User: The target is an HTH gntR-type domain-containing protein from Actinomycetes.

Target sequence: MDIDIDPDSSTAPFDQLRLQIIEQVRSGQLIAGTKIPTVRALAVEVGLAPNTVAKAYRELGEQGVIETRGKQGTFIASGGDPIRAGAEKAATGYVHELRKLGVSDEEILGFVQSALRGAE

Starting binder: GEELEEYLYKLFGKLYDSEDNSDFEYILSSAARELGIDYDFLMEQFDNFIIKGDGFVDYLKENL

Predicted starting complex, target first:
């Protein structure tokens, strides 16, 4: 894993770290099942504060980019593409909210189709 | 038990807020010594806490 943090950048170090990991996942440099360092190990390796790395890892976990496999460690998730993960989360949220309103599954699909036609 | 779970949540909250690698190491090693737990094992549980979130307690019960 190649991480290059610019301390003089206007982008916060945790965002630089997070975005670099995401870019390497998207480019195929980090493939699903690749083991990544612990928070402590990476913090020492790249010279970042441990809370900076922990914040990046928490956000990556929330985005579905990384996952822990217990005693085996932390890995790039099989659905680690953040665009795909974000799209799946948005779709799940949409379905959940409309079901709470009593909207049928058929109407749920219909609203998506209408939105696509209107989003030209 | 629940007392250990509460201790671990407080510990890992401190570690999550740590801005200094020396403080992080001190807090973690001190806790490992206090609990009589392997340092590397405790560090792995911190990463699980970060990533598993609300599921961490259930994970810990299954693997301890």
């Amino acid at each position: 894993m190649d991480i290059d943090i610019d301390p003089d950048s206007s982008t916060a170090p945790f965002d630089q770290l997070r975005l670099q990991i995401i870019e390497q996942v998207r480019s195929g440099q980090l493939i699903a099942g690749t083991k990544i360092p612990t928070v402590r190990a990476l913090a020492v390796e790249v010279g970042l504060a441990p809370n900076t790395v922990a914040k990046a890892y928490r956000e990556l976990g929330e985005q579905g980019v990384i996952e822990t496999r217990g005693k085996q460690g932390t890995f790039i998730a099989s659905g680690g593409d953040p665009i795909r993960a974000g799209a799946e989360k948005a779709a799940t949220g949409y379905v959940h909210e409309l079901r709470k309103l009593g909207v049928s599954d058929e109407e749920i699909l219909g609203f998506v189709q209408s939105a696509l036609r209107g989003a030209e | 038990g629940e007392e250990l779970e509460e201790y671990l949540y407080k510990l890992f909250g401190k570690l999550y807020d740590s801005e200094d690698n020396s403080d992080f190491e001190y807090i973690l090693s001190s806790a490992a010594r206090e609990l009589g737990i392997d340092y590397d094992f405790l560090m792995e549980q911190f990463d699980n806490f970060i990533i598993k979130g609300d599921g961490f307690v259930d994970y810990l019960k299954e693997n301890l």

Expert: Every structure and effect described here comes from computational prediction, not measurement.

User: Binder Asp17 grazes target Asn51, and binder Phe24 rests on target Arg40 and Pro50. Should I expect Asp17Leu with Phe24Tyr to boost binding?

Expert: No, expect a decline, with no reliable pose. Leucine removes a polar group and tyrosine adds one to a packing surface; either could be responsible. The starting binder remains the template, meaning the best design so far.

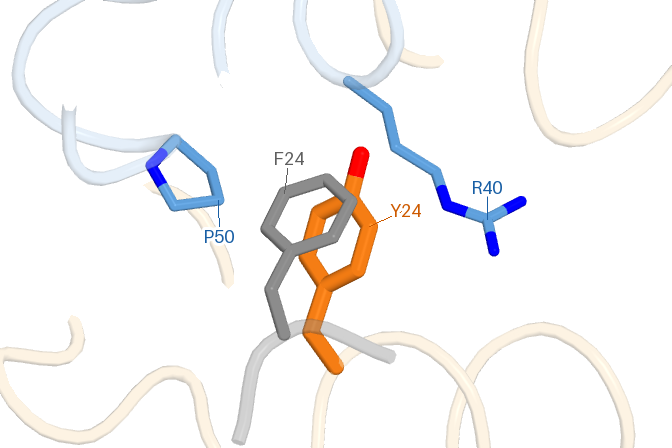
Phe24Tyr beside target Arg40 and Pro50, with the old side chain gray, the new one orange and target residues blue. In every panel, a dashed line is a polar contact in that particular model; the text counts only contacts that most of the models share.

User: Binder Tyr16 lies against target Ala54, Lys55 and Arg58, while loop residue Ser18 hydrogen-bonds through its backbone to target Asn51. Does Tyr16Phe with Ser18Pro strengthen the hold?

Expert: No, predicted binding gets weaker, and the pose is uncertain. Proline lacks a backbone NH and restricts the loop, which may disrupt that bonding.

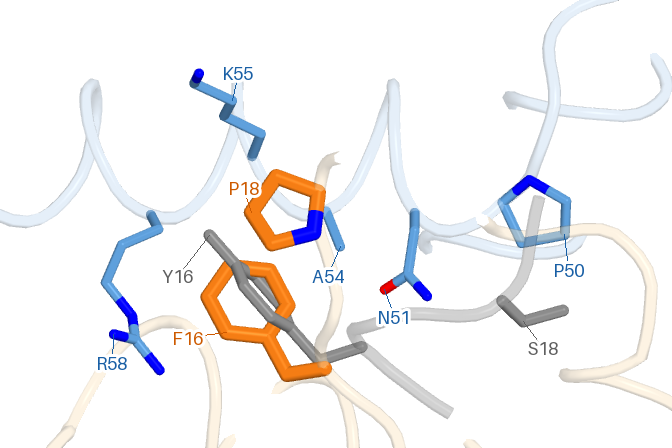
Tyr16Phe and Ser18Pro near target Asn51, Ala54, Lys55 and Arg58.

User: Binder Asp17 skims target Asn51, and loop residue Lys52 leans on target Thr68. Is the candidate with Asp17Asn and Lys52Gln a worse binder than the template?

Expert: No, it is predicted to bind better and becomes the template. Asn17 makes a backbone hydrogen bond to target Asn51, and Gln52 bonds to Thr68. These gains may outweigh losing binder Asn48's bond to Thr68 and binder Tyr59's packing on target Gly70.

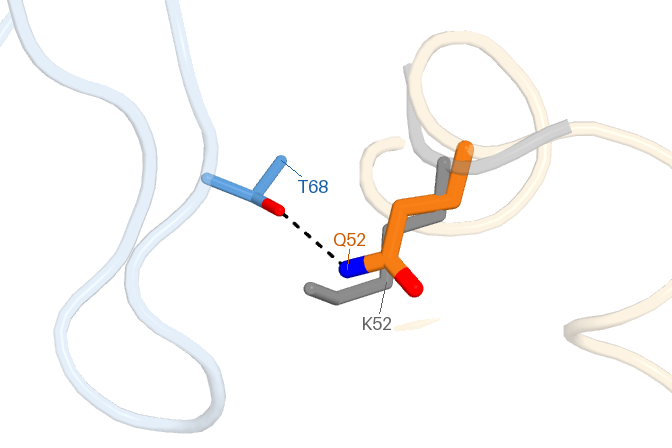
Lys52Gln beside target Thr68.

User: Binder Ser18 shares a backbone bond with target Asn51, and Glu25, in the binder's second helix, forms a salt bridge with target Arg40. Would Ser18Ala with Glu25Gln lose grip?

Expert: Yes, its predicted grip loosens greatly, leaving no dependable pose. Neutral glutamine cannot form a salt bridge, though alanine may also unsettle the loop.

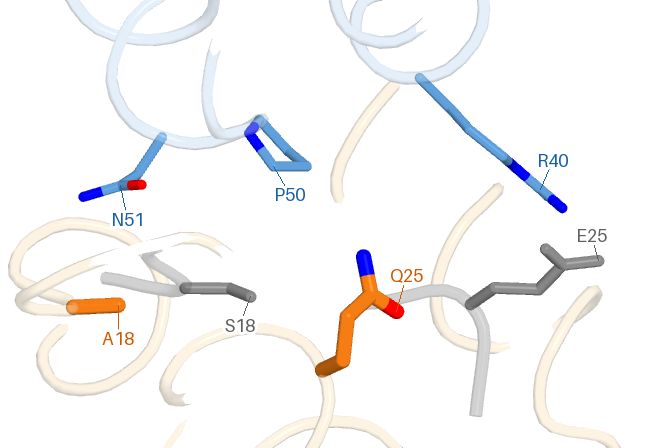
Ser18Ala and Glu25Gln near target Arg40, Pro50 and Asn51.

User: Binder Asn21 bonds to target Leu48's backbone and touches Pro50; binder Glu25 and Met43 both meet target Arg40. Are Asn21Ser, Glu25Asp and Met43Val predicted to strengthen or weaken binding?

Expert: They are predicted to strengthen it, so all three enter the template. Ser21 touches target Asn51, Asp25 keeps the salt bridge, and Val43 packs against target Thr38 and Arg40. Binder Asn17 loses its bond, but Ile50 gains a backbone bond to target Arg58. Shorter side chains may let the surfaces settle closer.

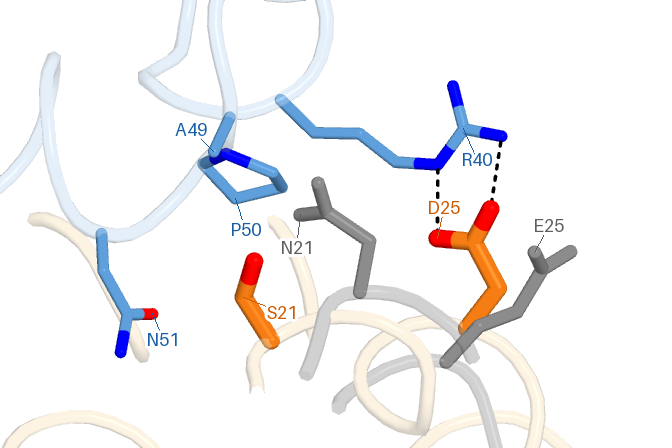
Asn21Ser and Glu25Asp near target Arg40, Pro50 and Asn51, with the old binder laid onto the new pose.

User: Phe46, in the binder's third helix, covers target Val39 and Ala54; Asn63, in its fourth, brushes target Gly70 and Lys71. Should I expect Phe46Leu with Asn63Asp to boost binding?

Expert: No, expect a steep decline and no trustworthy pose. Leucine may underfill the ring's nonpolar space, although aspartate could contribute.

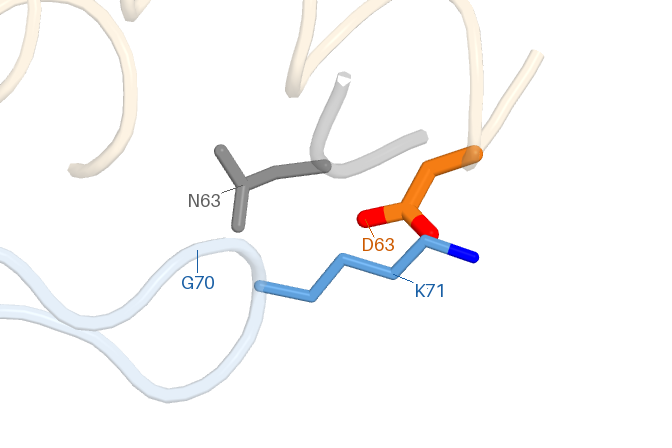
Asn63Asp near target Gly70 and Lys71, with the candidate laid onto the earlier pose.

User: Binder Tyr39 hydrogen-bonds to target Arg40, and loop residue Gly53 hardly reaches target Arg58. Does Tyr39Phe with Gly53Pro strengthen the hold?

Expert: Yes, predicted binding strengthens, and both join the template. Phe39 and binder Asp25 now pack against Arg40, while Pro53 stays marginal. The ring may suit arginine's flat surface, and proline may stiffen the loop.

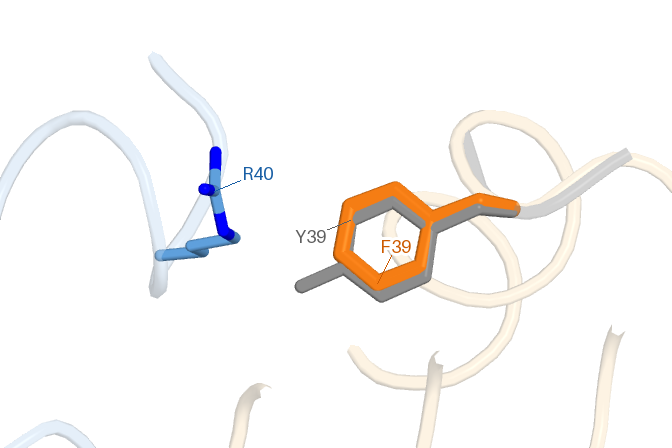
Tyr39Phe beside target Arg40.

User: Binder Asp25 pairs with target Arg40, and Glu44 grazes target Lys71. Does Asp25Asn with Glu44Gly make a worse binder?

Expert: Yes, it is predicted to bind worse. Asn25 offers Arg40 only a hydrogen bond, and Gly44 makes no lasting contact. The lost charge pairing probably matters, and glycine may destabilize the helix.

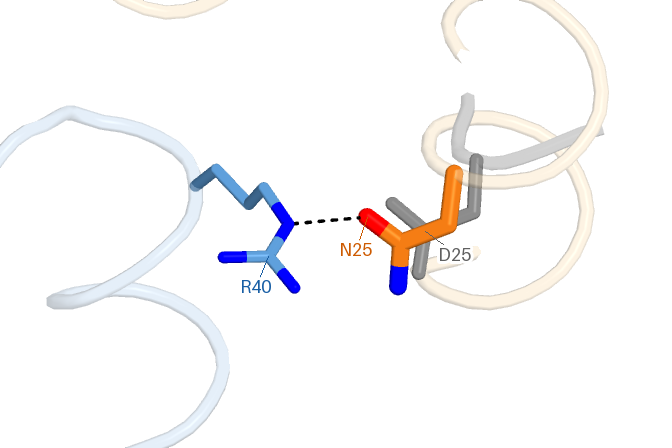
Asp25Asn beside target Arg40.

User: Binder Val43 touches target Thr38 and Arg40, and Phe46 covers target Val39 and Ala54. Binder Asp47 nestles against target Thr38 and Val39, bonding to the latter's backbone. Would Val43Arg, Phe46Glu and Asp47Glu lose grip?

Expert: Yes, the modelled grip loosens sharply, with no convincing pose. Arginine may repel Arg40, Glu46 would bring charge to a nonpolar patch, and Glu47 may overshoot the backbone.

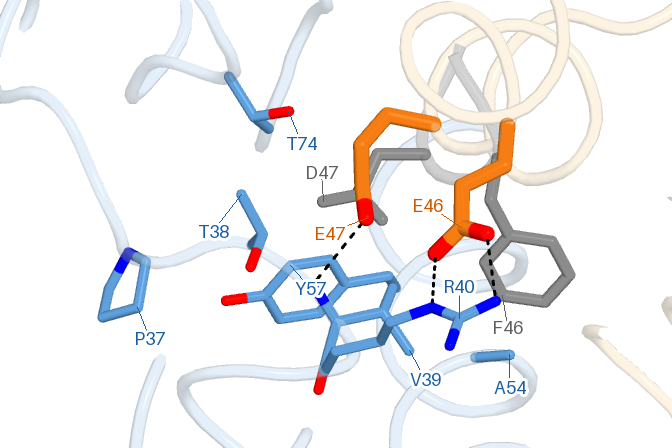
Phe46Glu and Asp47Glu near target Thr38, Val39 and Ala54.

User: Binder Ser21 now skims target Ala49 and Pro50, and Asp47 holds target Val39's backbone. Are Ser21Trp and Asp47Tyr predicted to strengthen or weaken binding?

Expert: They are predicted to weaken it greatly, and placement becomes uncertain. Both rings may crowd the interface, and tyrosine removes the hydrogen-bonding carboxylate.

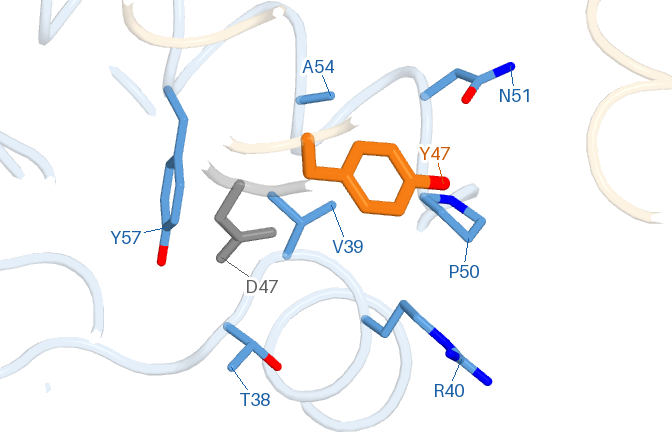
Asp47Tyr near target Thr38, Val39 and Arg40.

User: Binder Ile50 packs against target Ala54, Tyr57 and Arg58; binder Ile51 contacts target Tyr57 and strand residues Ile66, Glu67, Thr68 and Thr74. Should I expect Ile50Gly with Ile51Ser to boost binding?

Expert: No, expect a large drop, without a reliable pose. Such small residues probably leave the hollow between the target's helix and strands unfilled.

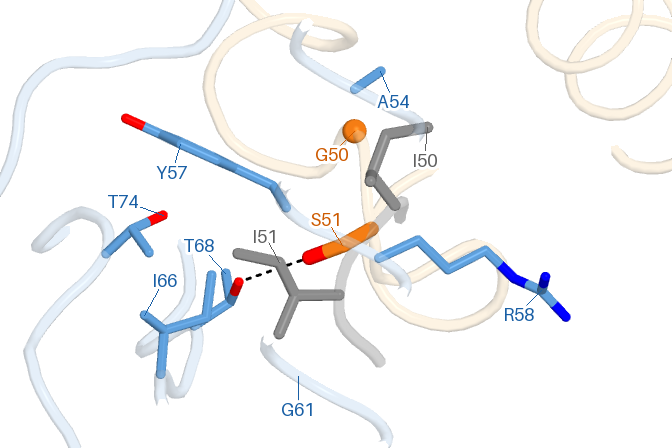
Ile50Gly and Ile51Ser near target Ala54, Tyr57, Ile66 and Thr74.

User: Binder Phe24 rests on target Arg40 and Pro50, and Glu44 brushes target Lys71. Does Phe24Leu with Glu44Lys strengthen the hold?

Expert: No, predicted binding weakens. Leu24 keeps both partners, and Lys44 bonds to Lys71's backbone but sits near target Lys35. Binder Phe46 loses target Ala54, and Ile51 loses target Thr68. Charge repulsion or the missing ring could be responsible.

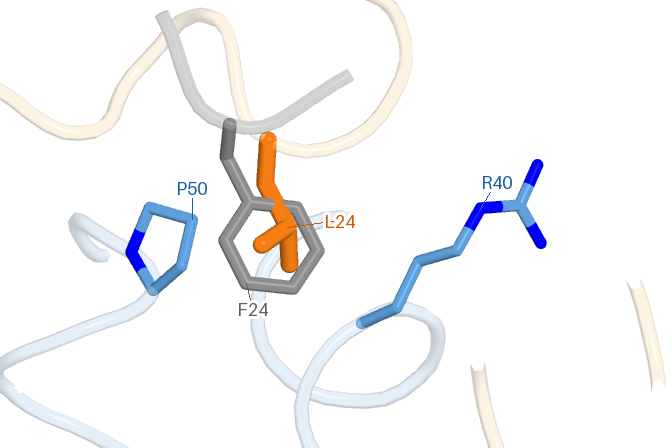
Phe24Leu beside target Arg40 and Pro50.

User: Binder Tyr16 lies along target Ala54, Lys55 and Arg58, and Ser21 grazes target Ala49 and Pro50. Does Tyr16Phe with Ser21Asp make a worse binder?

Expert: No, it is predicted to bind about the same, so the template stays. Phe16 keeps those contacts, and Asp21 bonds to target Asn51's backbone. The hydroxyl seems dispensable, pointing to Ser18Pro as the earlier problem.

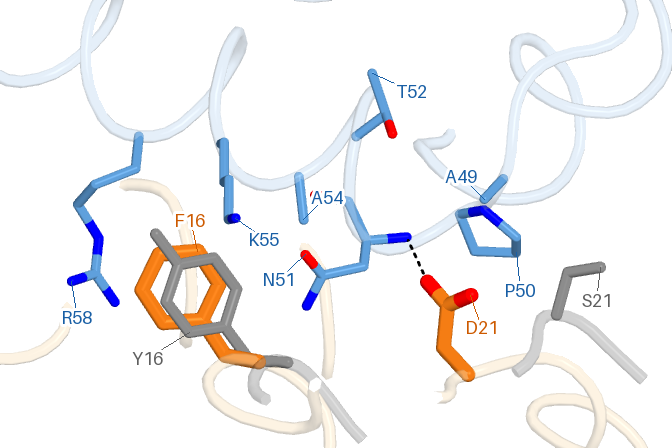
Tyr16Phe and Ser21Asp near target Asn51, Ala54, Lys55 and Arg58.

User: Binder Phe24 meets target Arg40 and Pro50, Phe46 covers target Val39 and Ala54, and Phe49 skims target Arg58. Would Phe24Glu, Phe46Tyr and Phe49Tyr lose grip?

Expert: Yes, the predicted grip loosens drastically, and no clear pose emerges. Glutamate removes a packing ring, and Tyr46 may bury an unpaired hydroxyl.

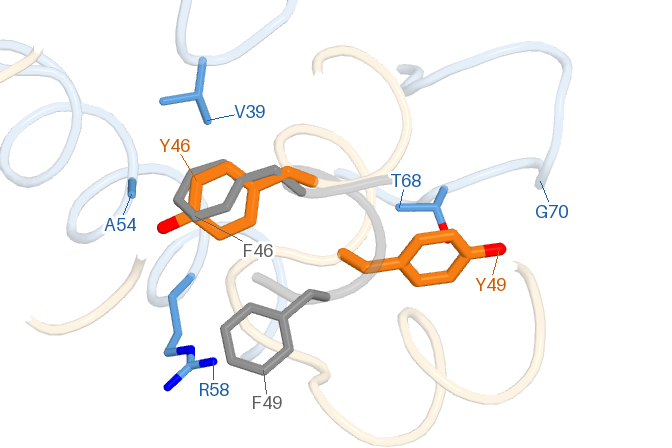
Phe46Tyr and Phe49Tyr near target Val39, Ala54 and Arg58, with the candidate laid onto the earlier pose.

User: Binder Phe39 leans on target Arg40, and Ile50 on target Ala54, Tyr57 and Arg58. Are Phe39Lys and Ile50Leu predicted to strengthen or weaken binding?

Expert: They are predicted to weaken it severely, leaving the pose unresolved. Lysine may repel Arg40, and leucine's different branching may fit poorly.

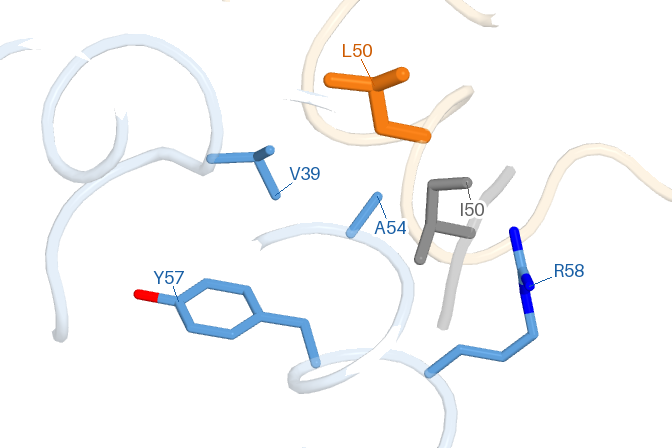
Ile50Leu near target Ala54, Tyr57 and Arg58.

User: Binder Ser18 bonds to target Asn51, Asp25 pairs with target Arg40, and Ile51 sits against target Tyr57 and the strands. Should I expect Ser18Gly, Asp25Pro and Ile51Leu to boost binding?

Expert: No, expect a major decline, with no credible pose. Proline removes the charge and may distort its helix, which could obscure the other replacements' effects.

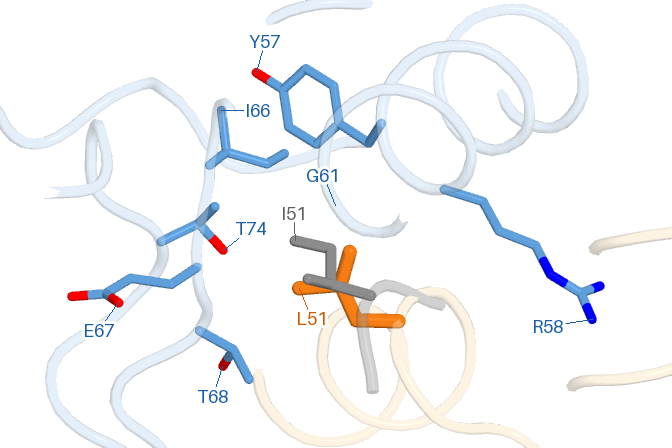
Ile51Leu near target Tyr57, Ile66, Thr68 and Thr74.

User: Binder Glu44 grazes target Lys71, and Asn48 hardly touches target Thr68 and Gly70. Does Glu44Leu with Asn48His strengthen the hold?

Expert: Yes, predicted binding strengthens, and both enter the template. Leu44 and binder Phe41 pack against Lys71, probably along its hydrocarbon stem, while His48 both packs against and hydrogen-bonds to Thr68. Two marginal positions now make fuller contact, which may explain the gain.

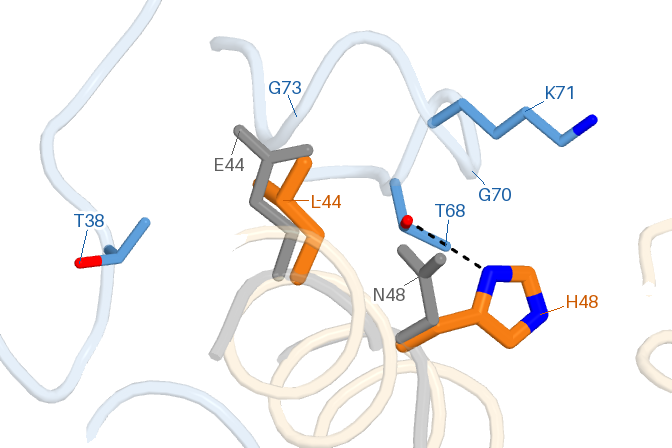
Glu44Leu and Asn48His near target Thr68, Gly70 and Lys71.

User: Which design is best overall?

Expert: That candidate, with a confidently modelled interface and far better predicted binding than the start. It carries Asp17Asn, Asn21Ser, Glu25Asp, Tyr39Phe, Met43Val, Glu44Leu, Asn48His, Lys52Gln and Gly53Pro.

Final binder: GEELEEYLYKLFGKLYNSEDSSDFDYILSSAARELGIDFDFLVLQFDHFIIQPDGFVDYLKENL

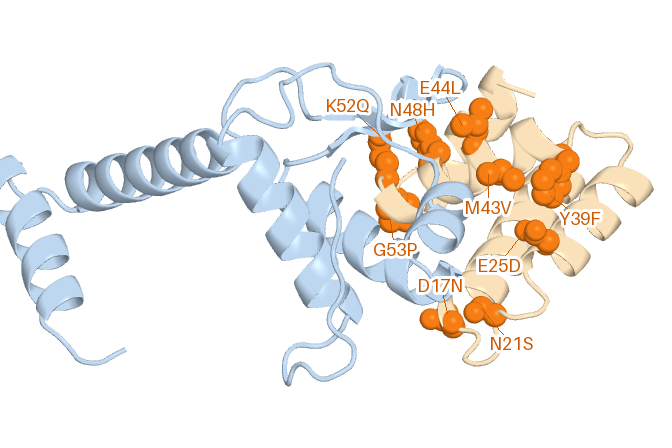
The final complex, target pale blue and binder pale orange, with side chains that differ from the start as orange spheres.

User: What does this target want from a binder?

Expert: Replacements came in groups, so individual preferences are inferences. The predictions favor nonpolar packing from binder Phe46, Ile50 and Ile51 across target Val39, Ala54, Tyr57 and the strands, with a short acid, binder Asp47, holding Val39's backbone. Around target Arg40, they favor an acid at binder position 25, phenylalanines at 24 and 39, and compact Val43.

At the edges, they favor an aromatic ring at binder position 16, Ser18 beside target Asn51, Leu44 against target Lys71, and His48 and Gln52 at target Thr68. They disfavor positive charges near target Arg40 or Lys35, prolines at binder positions 18 and 25, bulky rings at 21 and 47, and shrinking, reshaping or adding polarity to the nonpolar core.